How does a small protein grip a surface that is both greasy and charged? This site, built from helices and loops, puts tryptophans and leucines right beside acidic side chains. A binder has to cover the hydrophobic groups without stranding carboxylates away from water and from hydrogen-bonding partners.

Our target is a DUF6869 domain-containing protein from Xanthomonadales: MPLEPELIAAWADAYIRESAKDRDRTKTSDDWWAVADLMLPKTLDNAENAWQVIHAVLARKPSDRVISVLAAGPLEDLIAAFGPEFIDRIEQAAKQDPAFRHLLGGVWKRSTDAVWARIERARGAVW

Our starting binder is a nanobody: EVQLVESGGGLVQAGGFLRLSCELRGSTSSNYVVAWFRQAPGKEREFVAGMFLNTFYAEFVKGRFTISRDNAKSTVYLQMSSLKPEDTAIYFCARFDIGTGSITGGSKTYWGRGTQVTVSS

Predicted structure:
């Protein structure tokens, strides 16, 4: 069940605002949900939403801090939970988009050996 | 205009159960996140549970409380179990509208007036 493009865009904007280097994490911001709801997808639909939001965030060319959070959080969680379902698309995206290839460099291994071997071949420099 | 009306609070003994309700009146068709917060005397308001596409819980309440929604009734629930005296607080329902936060602003937020929960030992 795909989300409306406008919702994906609003989610990406909220994600960037929340992921930026703002601090007081003891207080709930207006955008807390944008990060929380991308973590640990439980269904394939949730994973598809996460995929779309990850790309929308990346297309906005955000800061290095946002890129770091995006890689270590949502992308790593997506690969861990739904690696086999997304690995073909991950490889294709890394081929076609240098920014996505760079993003993969921040992902740590939490997937199966088979998926991970393909991630390692698809990614650029580890960072 | 969106209004949030909480109900279901009250006095309950430790170990007991309570279900809070939050009716969303004047709702629009925009996408939104719902959440429960609480504020104990002398403390800052703190997050309890939230729901958009997934559910998420503060660490201190995980396993004891469940957030849910019934879209047909425009109502959000907080099912509370194994209640402890430290759960005593005013519980607030909140709504965060998605797409109202521009690049420079956050999501528009609506708060209810709260419902008192008192847990005696």
């Amino acid at each position: 069940m795909p989300l409306e493009p406008e919702l994906i865009a609003a989610w990406a904007d909220a994600y960037i605002r929340e992921s930026a280097k703002d601090r007081d994490r003891t207080k709930t911001s207006d955008d807390w949900w944008a990060v929380a709801d991308l973590m640990l997808p439980k269904t394939l639909d949730n994973a598809e939403n996460a995929w779309q939001v990850i790309h929308a965030v990346l297309a906005r060319k955000p800061s290095d801090r946002v890129i770091s959070v995006l890689a270590a959080g949502p992308l790593e969680d997506l690969i861990a939970a739904f690696g086999p379902e997304f690995i073909d698309r991950i490889e294709q995206a890394a081929k076609q988009d240098p920014a996505f290839r760079h993003l993969l460099g921040g992902v740590w291994k939490r997937s199966t050996d088979a998926v991970w071997a393909r991630i390692e071949r698809a990614r650029g420099a580890v960072w | 205009e969106v209004q949030l009306v909480e109900s279901g609070g009250g006095l309950v003994q430790a170990g007991g159960f309570l279900r809070l309700s939050c009716e969303l009146r004047g709702s629009t068709s925009s996408n939104y996140v719902v959440a429960w917060f609480r504020q104990a005397p002398g403390k800052e308001r703190e997050f309890v549970a939230g729901m958009f596409l997934n559910t998420f819980y503060a660490e201190f309440v995980k396993g004891r409380f469940t957030i849910s929604r019934d879209n047909a009734k425009s109502t959000v629930y907080l099912q509370m179990s194994s209640l402890k005296p430290e759960d005593t607080a005013i519980y607030f329902c909140a709504r965060f509208d998605i797409g109202t936060g521009s690049i420079t602003g956050g999501s528009k937020t609506y708060w209810g007036r709260g419902t008192q929960v008192t847990v005696s030992s």

Numbering is sequential along each chain, with no antibody scheme, and edits are always to the binder. Nothing here is measured in a lab: the structures and the verdict on each edit all come from computer prediction.

At the outset, the binder's V33, A35, F47, F56 and F96 gather around the target's W32. The binder's CDR2 loop meets the target's D37, while CDR3 reaches the target's R17, D30, D31 and W33. This is the best design so far, and each new design is made from it and compared with it until another replaces it.

We begin with F to K at position 96, in CDR3, and the design ranks about the same. The phenylalanine rests on the target's D30, W32 and W33. Lysine gives up W32, keeps the other two and forms a salt bridge with D30. Elsewhere, the binder's N54 gains hydrogen bonds and its S107 loses one. The gains and losses plausibly cancel, and we keep the starting design.

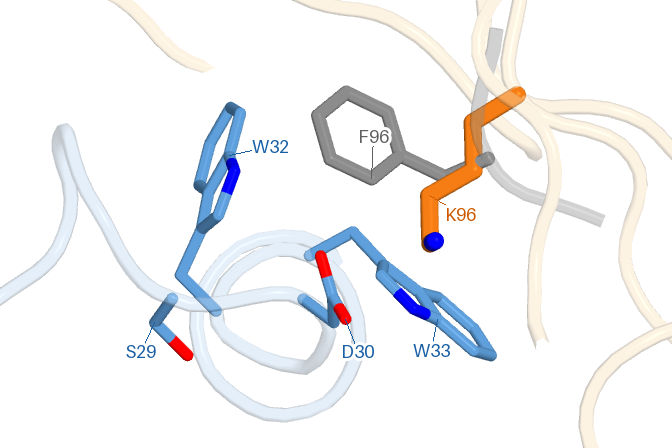
F to K at position 96, with the old side chain in gray, the new one in orange and the target's D30, W32 and W33 in blue. Only one of the repeated predictions is pictured each time, with dashes for its possible hydrogen bonds; a bond that most other predictions lack is treated as absent in the text.

Next comes N to Y at position 54, in CDR2, which underperforms in silico. The asparagine hydrogen-bonds to the target's D37, including its backbone. A bulky phenol probably cannot reproduce the geometry of that small amide, though the prediction settles on no reliable arrangement to inspect.

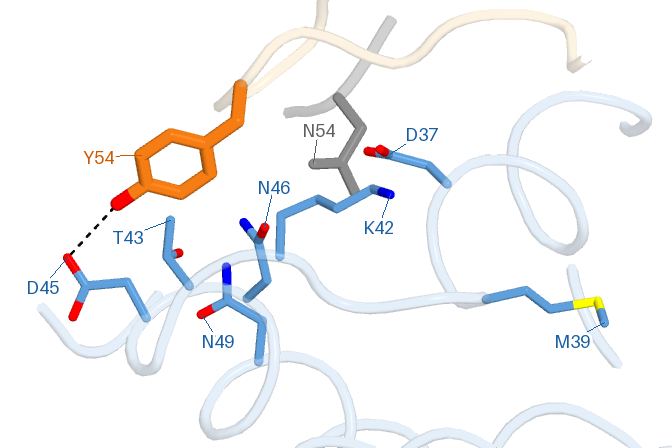
N to Y at position 54, near the target's D37, M39 and K42.

Now take three edits together: S to R at position 30, F to K at 96 and S to T at 107. This design ranks far worse, and its placement is uncertain. The binder's S30, in CDR1, has no lasting contact to lose, but its S107, in CDR3, hydrogen-bonds to the target's D31 and W33. Since the lysine alone is neutral, suspicion falls on the other edits or on the combination.

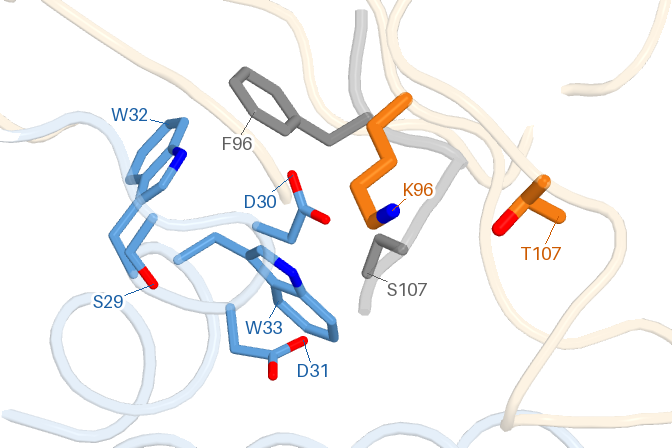
F to K at 96 and S to T at 107, with the target's D30, D31, W32 and W33.

Another design combines F to I at position 56, I to D at 103 and S to Y at 107, and comes out behind in the prediction. The binder's F56, in CDR2, lies across the target's W32, A36 and D37, while its I103, in CDR3, only grazes R17. Losing a flat ring or enlarging the serine could each cost something, but we cannot separate the edits, and no dependable complex emerges.

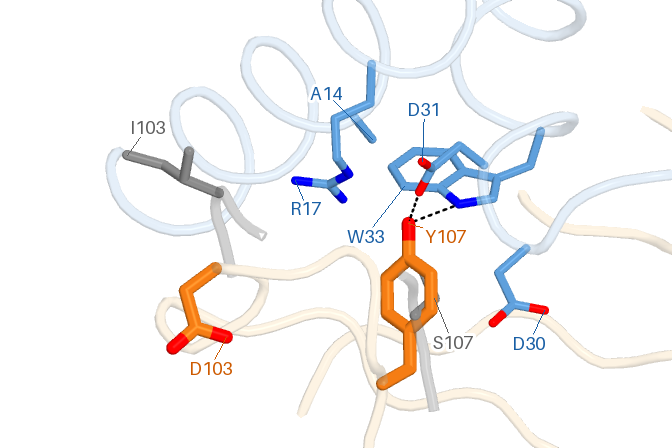
S to Y at 107 and I to D at 103, near the target's R17, D31 and W33.

What about S to F at position 107 alone? It is expected to hurt badly. Phenylalanine has no hydroxyl to offer the target's D31 and W33, and it needs much more room. The new contacts are unresolved, but I infer that this spot suits a very small polar side chain.

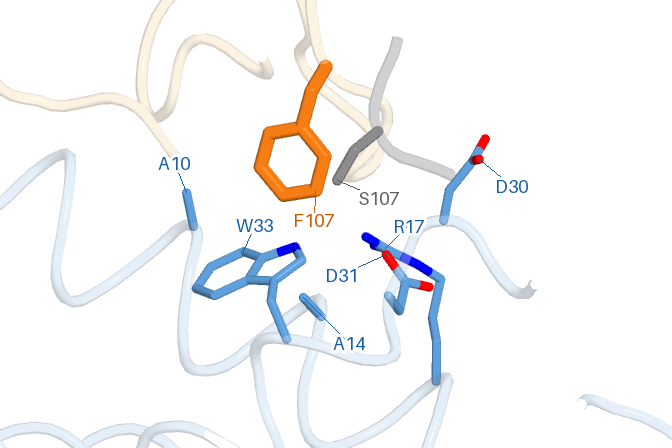
S to F at position 107, beside the target's D31 and W33.

With F to D at position 96, the design is predicted to destabilize the complex severely, and it finds no convincing fit. Aspartate removes the ring from the target's W32 and W33 and would bring a negative charge up to D30. Lysine, with its long hydrocarbon stem and positive tip, is tolerated here, so charge and reach probably both matter.

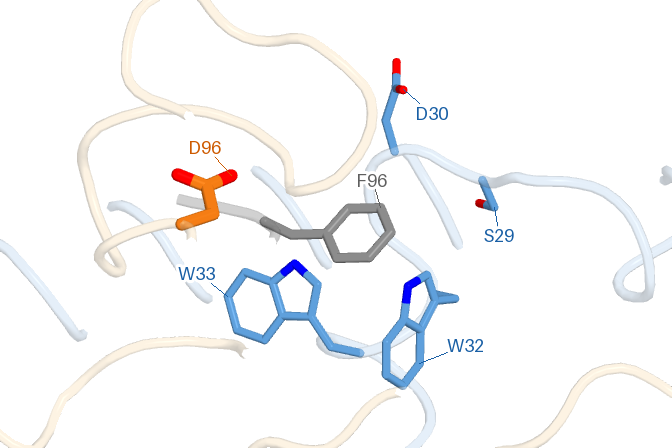
F to D at position 96, with the target's D30, W32 and W33.

The next design carries F to L at position 52, G to I at 101 and G to D at 106. It underperforms by a wide margin. The binder's F52, in CDR2, nestles against the target's L7, W11 and D37, and both CDR3 glycines skim R17. Leucine may cover less surface, or the loop may need glycine's flexibility. Without a trustworthy structure, both explanations stay open.

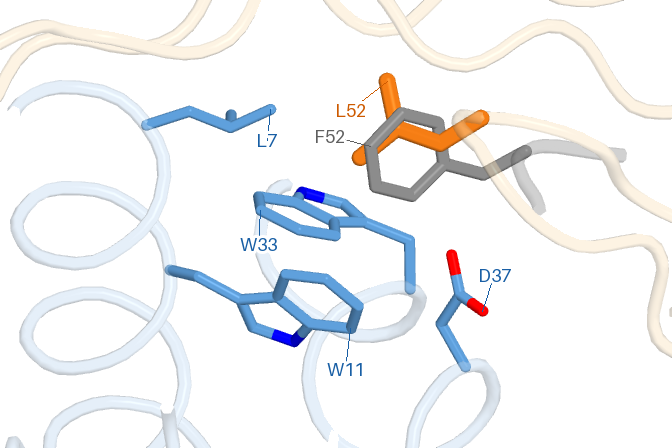
F to L at position 52, among the target's L7, W11, W33 and D37.

Then we have N to L at position 54, G to S at 99 and S to D at 107, which together rank much worse. Leucine cannot make the asparagine's side-chain hydrogen bonds, and aspartate at 107 would face the target's like-charged D31. The binder's G99 only brushes the target's A10. The binder is not placed with confidence, and no one edit can take the blame.

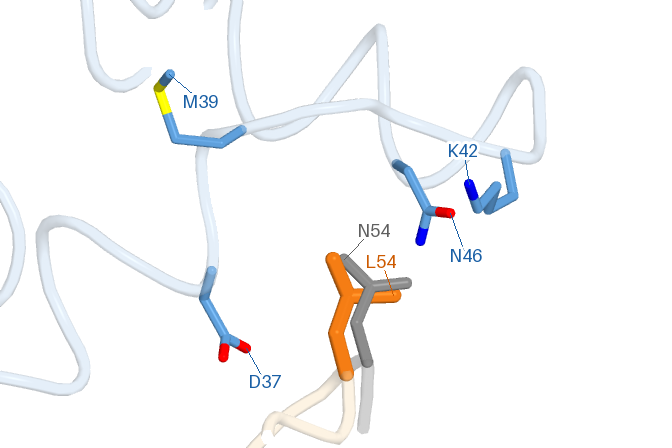
N to L at position 54, near the target's D37, M39, K42 and N46.

Changing I to F at position 98, in CDR3, leaves the design far behind in the prediction. Isoleucine fits against the target's L7 and W33. Phenylalanine is hydrophobic too, so shape is the likelier problem, although we have no reliable geometry to show a clash.

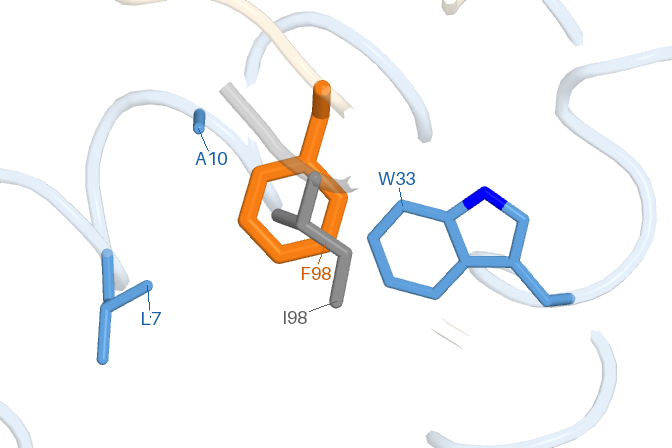
I to F at position 98, with the target's L7, A10 and W33.

Consider G to E at position 50, L to E at 53 and S to L at 107. The set is expected to hurt greatly, and yields no clear binding mode. In CDR2, the binder's G50 sits at the edge of the target's W32, and its L53 leans on L3, W11 and N49. The glutamates would push charge toward hydrophobic groups, and 107 again loses its hydroxyl. Any of these could contribute.

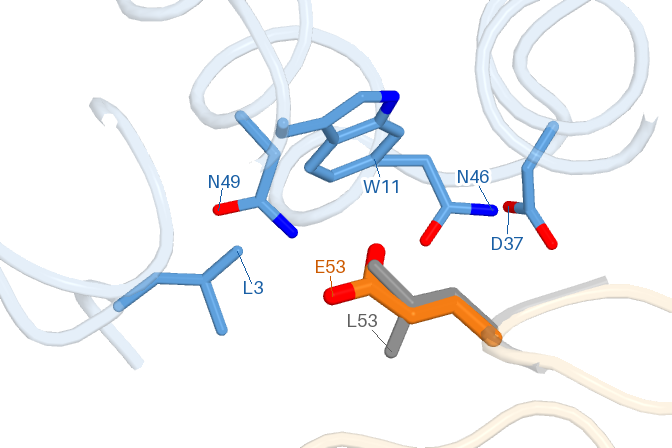
L to E at position 53, overlaid on the earlier design's pose, with the target's L3, W11, D37 and N49.

On its own, F to R at position 52 is predicted to destabilize the complex strongly. You might imagine arginine pairing with the target's D37, but no credible arrangement appears. The phenylalanine also covers the target's L7 and W11, and a charged, flexible chain is probably a poor substitute there.

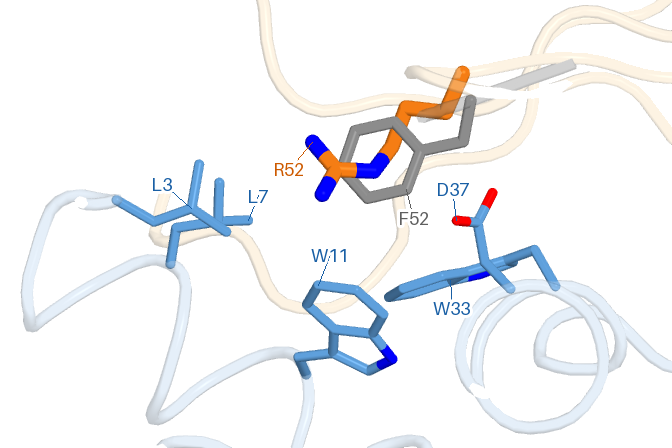
F to R at position 52, overlaid on the earlier design's pose, with the target's L7, W11 and D37.

Within CDR3, we try I to N at position 98, S to Y at 102 and I to Y at 103. The design underperforms heavily in silico and has no well-defined position. Asparagine would put a polar amide against the target's L7 and W33, and the tyrosines add bulk where the backbone of the binder's S102 bonds to the target's R17. Their shares of the loss are unknown.

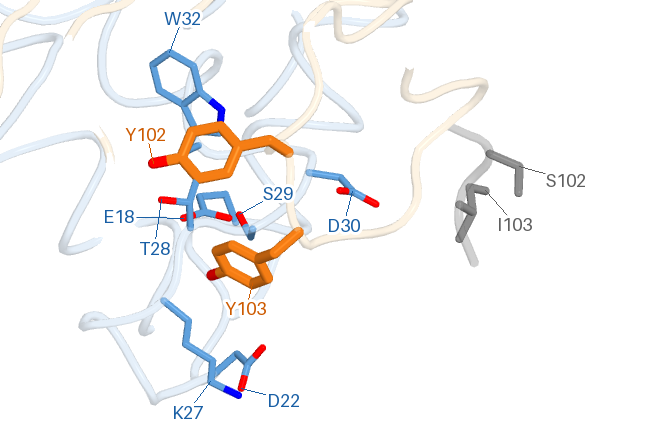
I to Y at 103 and S to Y at 102, overlaid on the earlier design's pose, near the target's E18, D22 and K27.

Turning to CDR1, V to H at position 33 ranks far worse. The binder's valine tucks against the target's W32 and W33. Histidine is larger and more polar, and presumably fits the tryptophan pair poorly, though the prediction cannot say where the binder ends up.

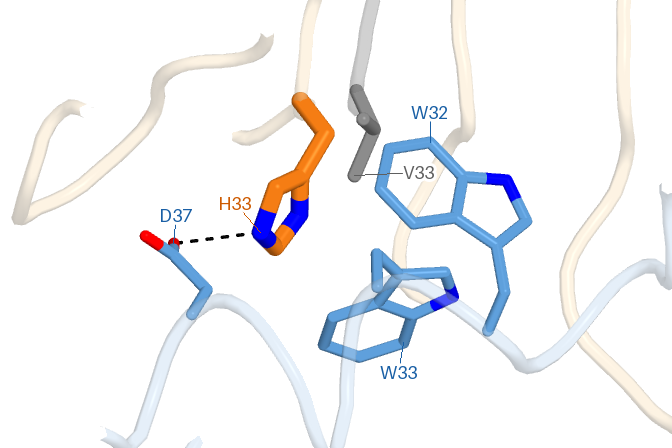
V to H at position 33, against the target's W32 and W33.

Now we combine S to R at position 30, N to Y at 31 and F to K at 96, and the design comes out ahead in the prediction. Where serine had no lasting partner, the binder's R30 forms a salt bridge with the target's E4. Its Y31 rests on the target's L7, as the asparagine did. Its K96 leaves the target's W32, stays against D30 and W33, and hydrogen-bonds to the D30 backbone.

The binder's N54 also gains bonds to the backbone of the target's M39 and L40, while its F37, I98 and G105 lose touch with the target's T28, L7 and R17, respectively. Positive charges suit this acidic surface, but no edit can claim the gain alone. Recall that the same arginine and lysine fare poorly with T107 and without Y31. All three edits carry forward as the best design so far.

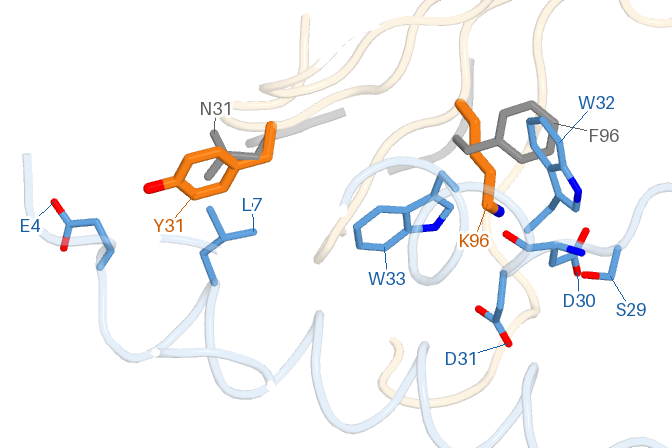
F to K at 96 and N to Y at 31, with the target's E4, L7, D30 and W33.

On that background, I to D at position 103 outperforms the best design so far in silico. Here the isoleucine's backbone hydrogen-bonds to the target's R17, whereas the aspartate has no persistent contact. The binder's T100 newly settles against the target's E6, perhaps because the loop shifts, but the contacts do not fully explain the gain. The same edit appeared earlier in a losing trio, which shows how little a group tells us about one member. We keep D103.

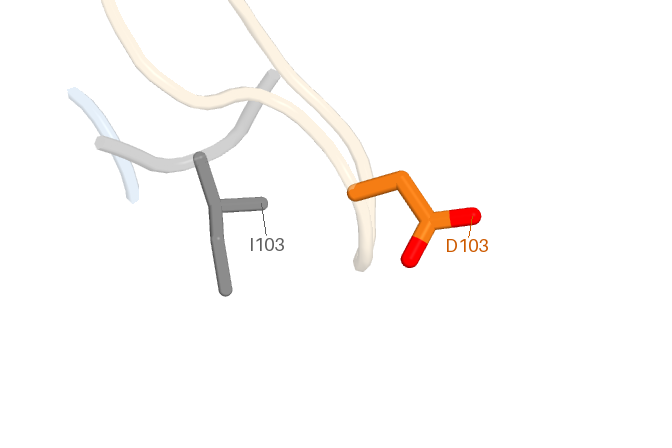
I to D at position 103, with the old binder overlaid on the new pose and no target residue close enough to draw.

With V to M at position 34, in CDR1, the predicted ranking is essentially unchanged. Neither side chain holds a contact with the target, which probably explains the indifference. The valine stays.

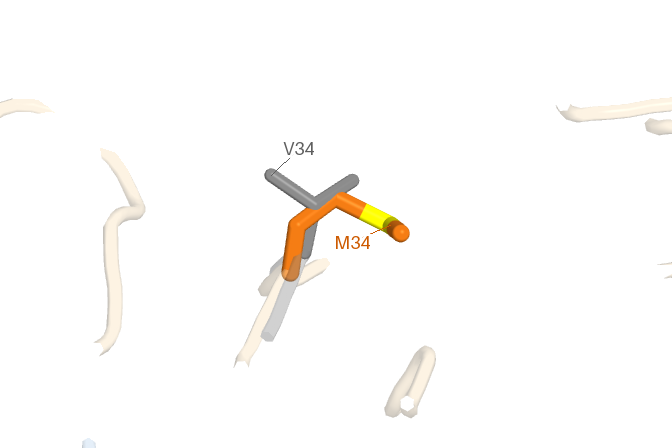
V to M at position 34, with no target residue close enough to draw.

The best design overall therefore carries R30, Y31, K96 and D103. It ranks far better than the start, with a confidently predicted interface in which the binder's Y31 also hydrogen-bonds to the target's E4, and its T55 to K42.

Here is its sequence: EVQLVESGGGLVQAGGFLRLSCELRGSTSRYYVVAWFRQAPGKEREFVAGMFLNTFYAEFVKGRFTISRDNAKSTVYLQMSSLKPEDTAIYFCARKDIGTGSDTGGSKTYWGRGTQVTVSS

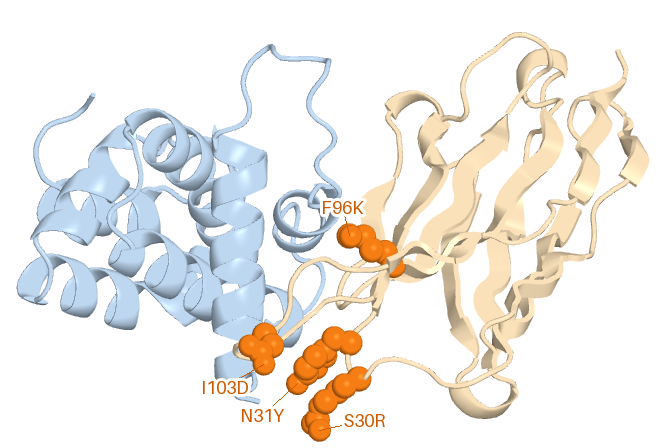
The final complex, with the target in pale blue, the binder in pale orange and the changed side chains as orange spheres.

So what does this target want? The predictions favor a closely fitted hydrophobic core: the binder's V33, A35, F47, F56 and I98 against the target's W32 and W33, and the binder's F52 and L53 against W11. Around that core they favor small polar side chains, with the binder's N54 addressing the target's D37 and nearby backbone, and serine kept at 107, where every design with a replacement ranks lower.

At the acidic edges, they favor the binder's R30, Y31 and K96 as a set, facing the target's E4 and D30, along with aspartate at 103, away from direct contact. They disfavor aspartate at 96, arginine at 52, and rings at 33, 54, 98 and 107. In these models, a binder does best when it preserves the fit of the core and matches charges around the rim.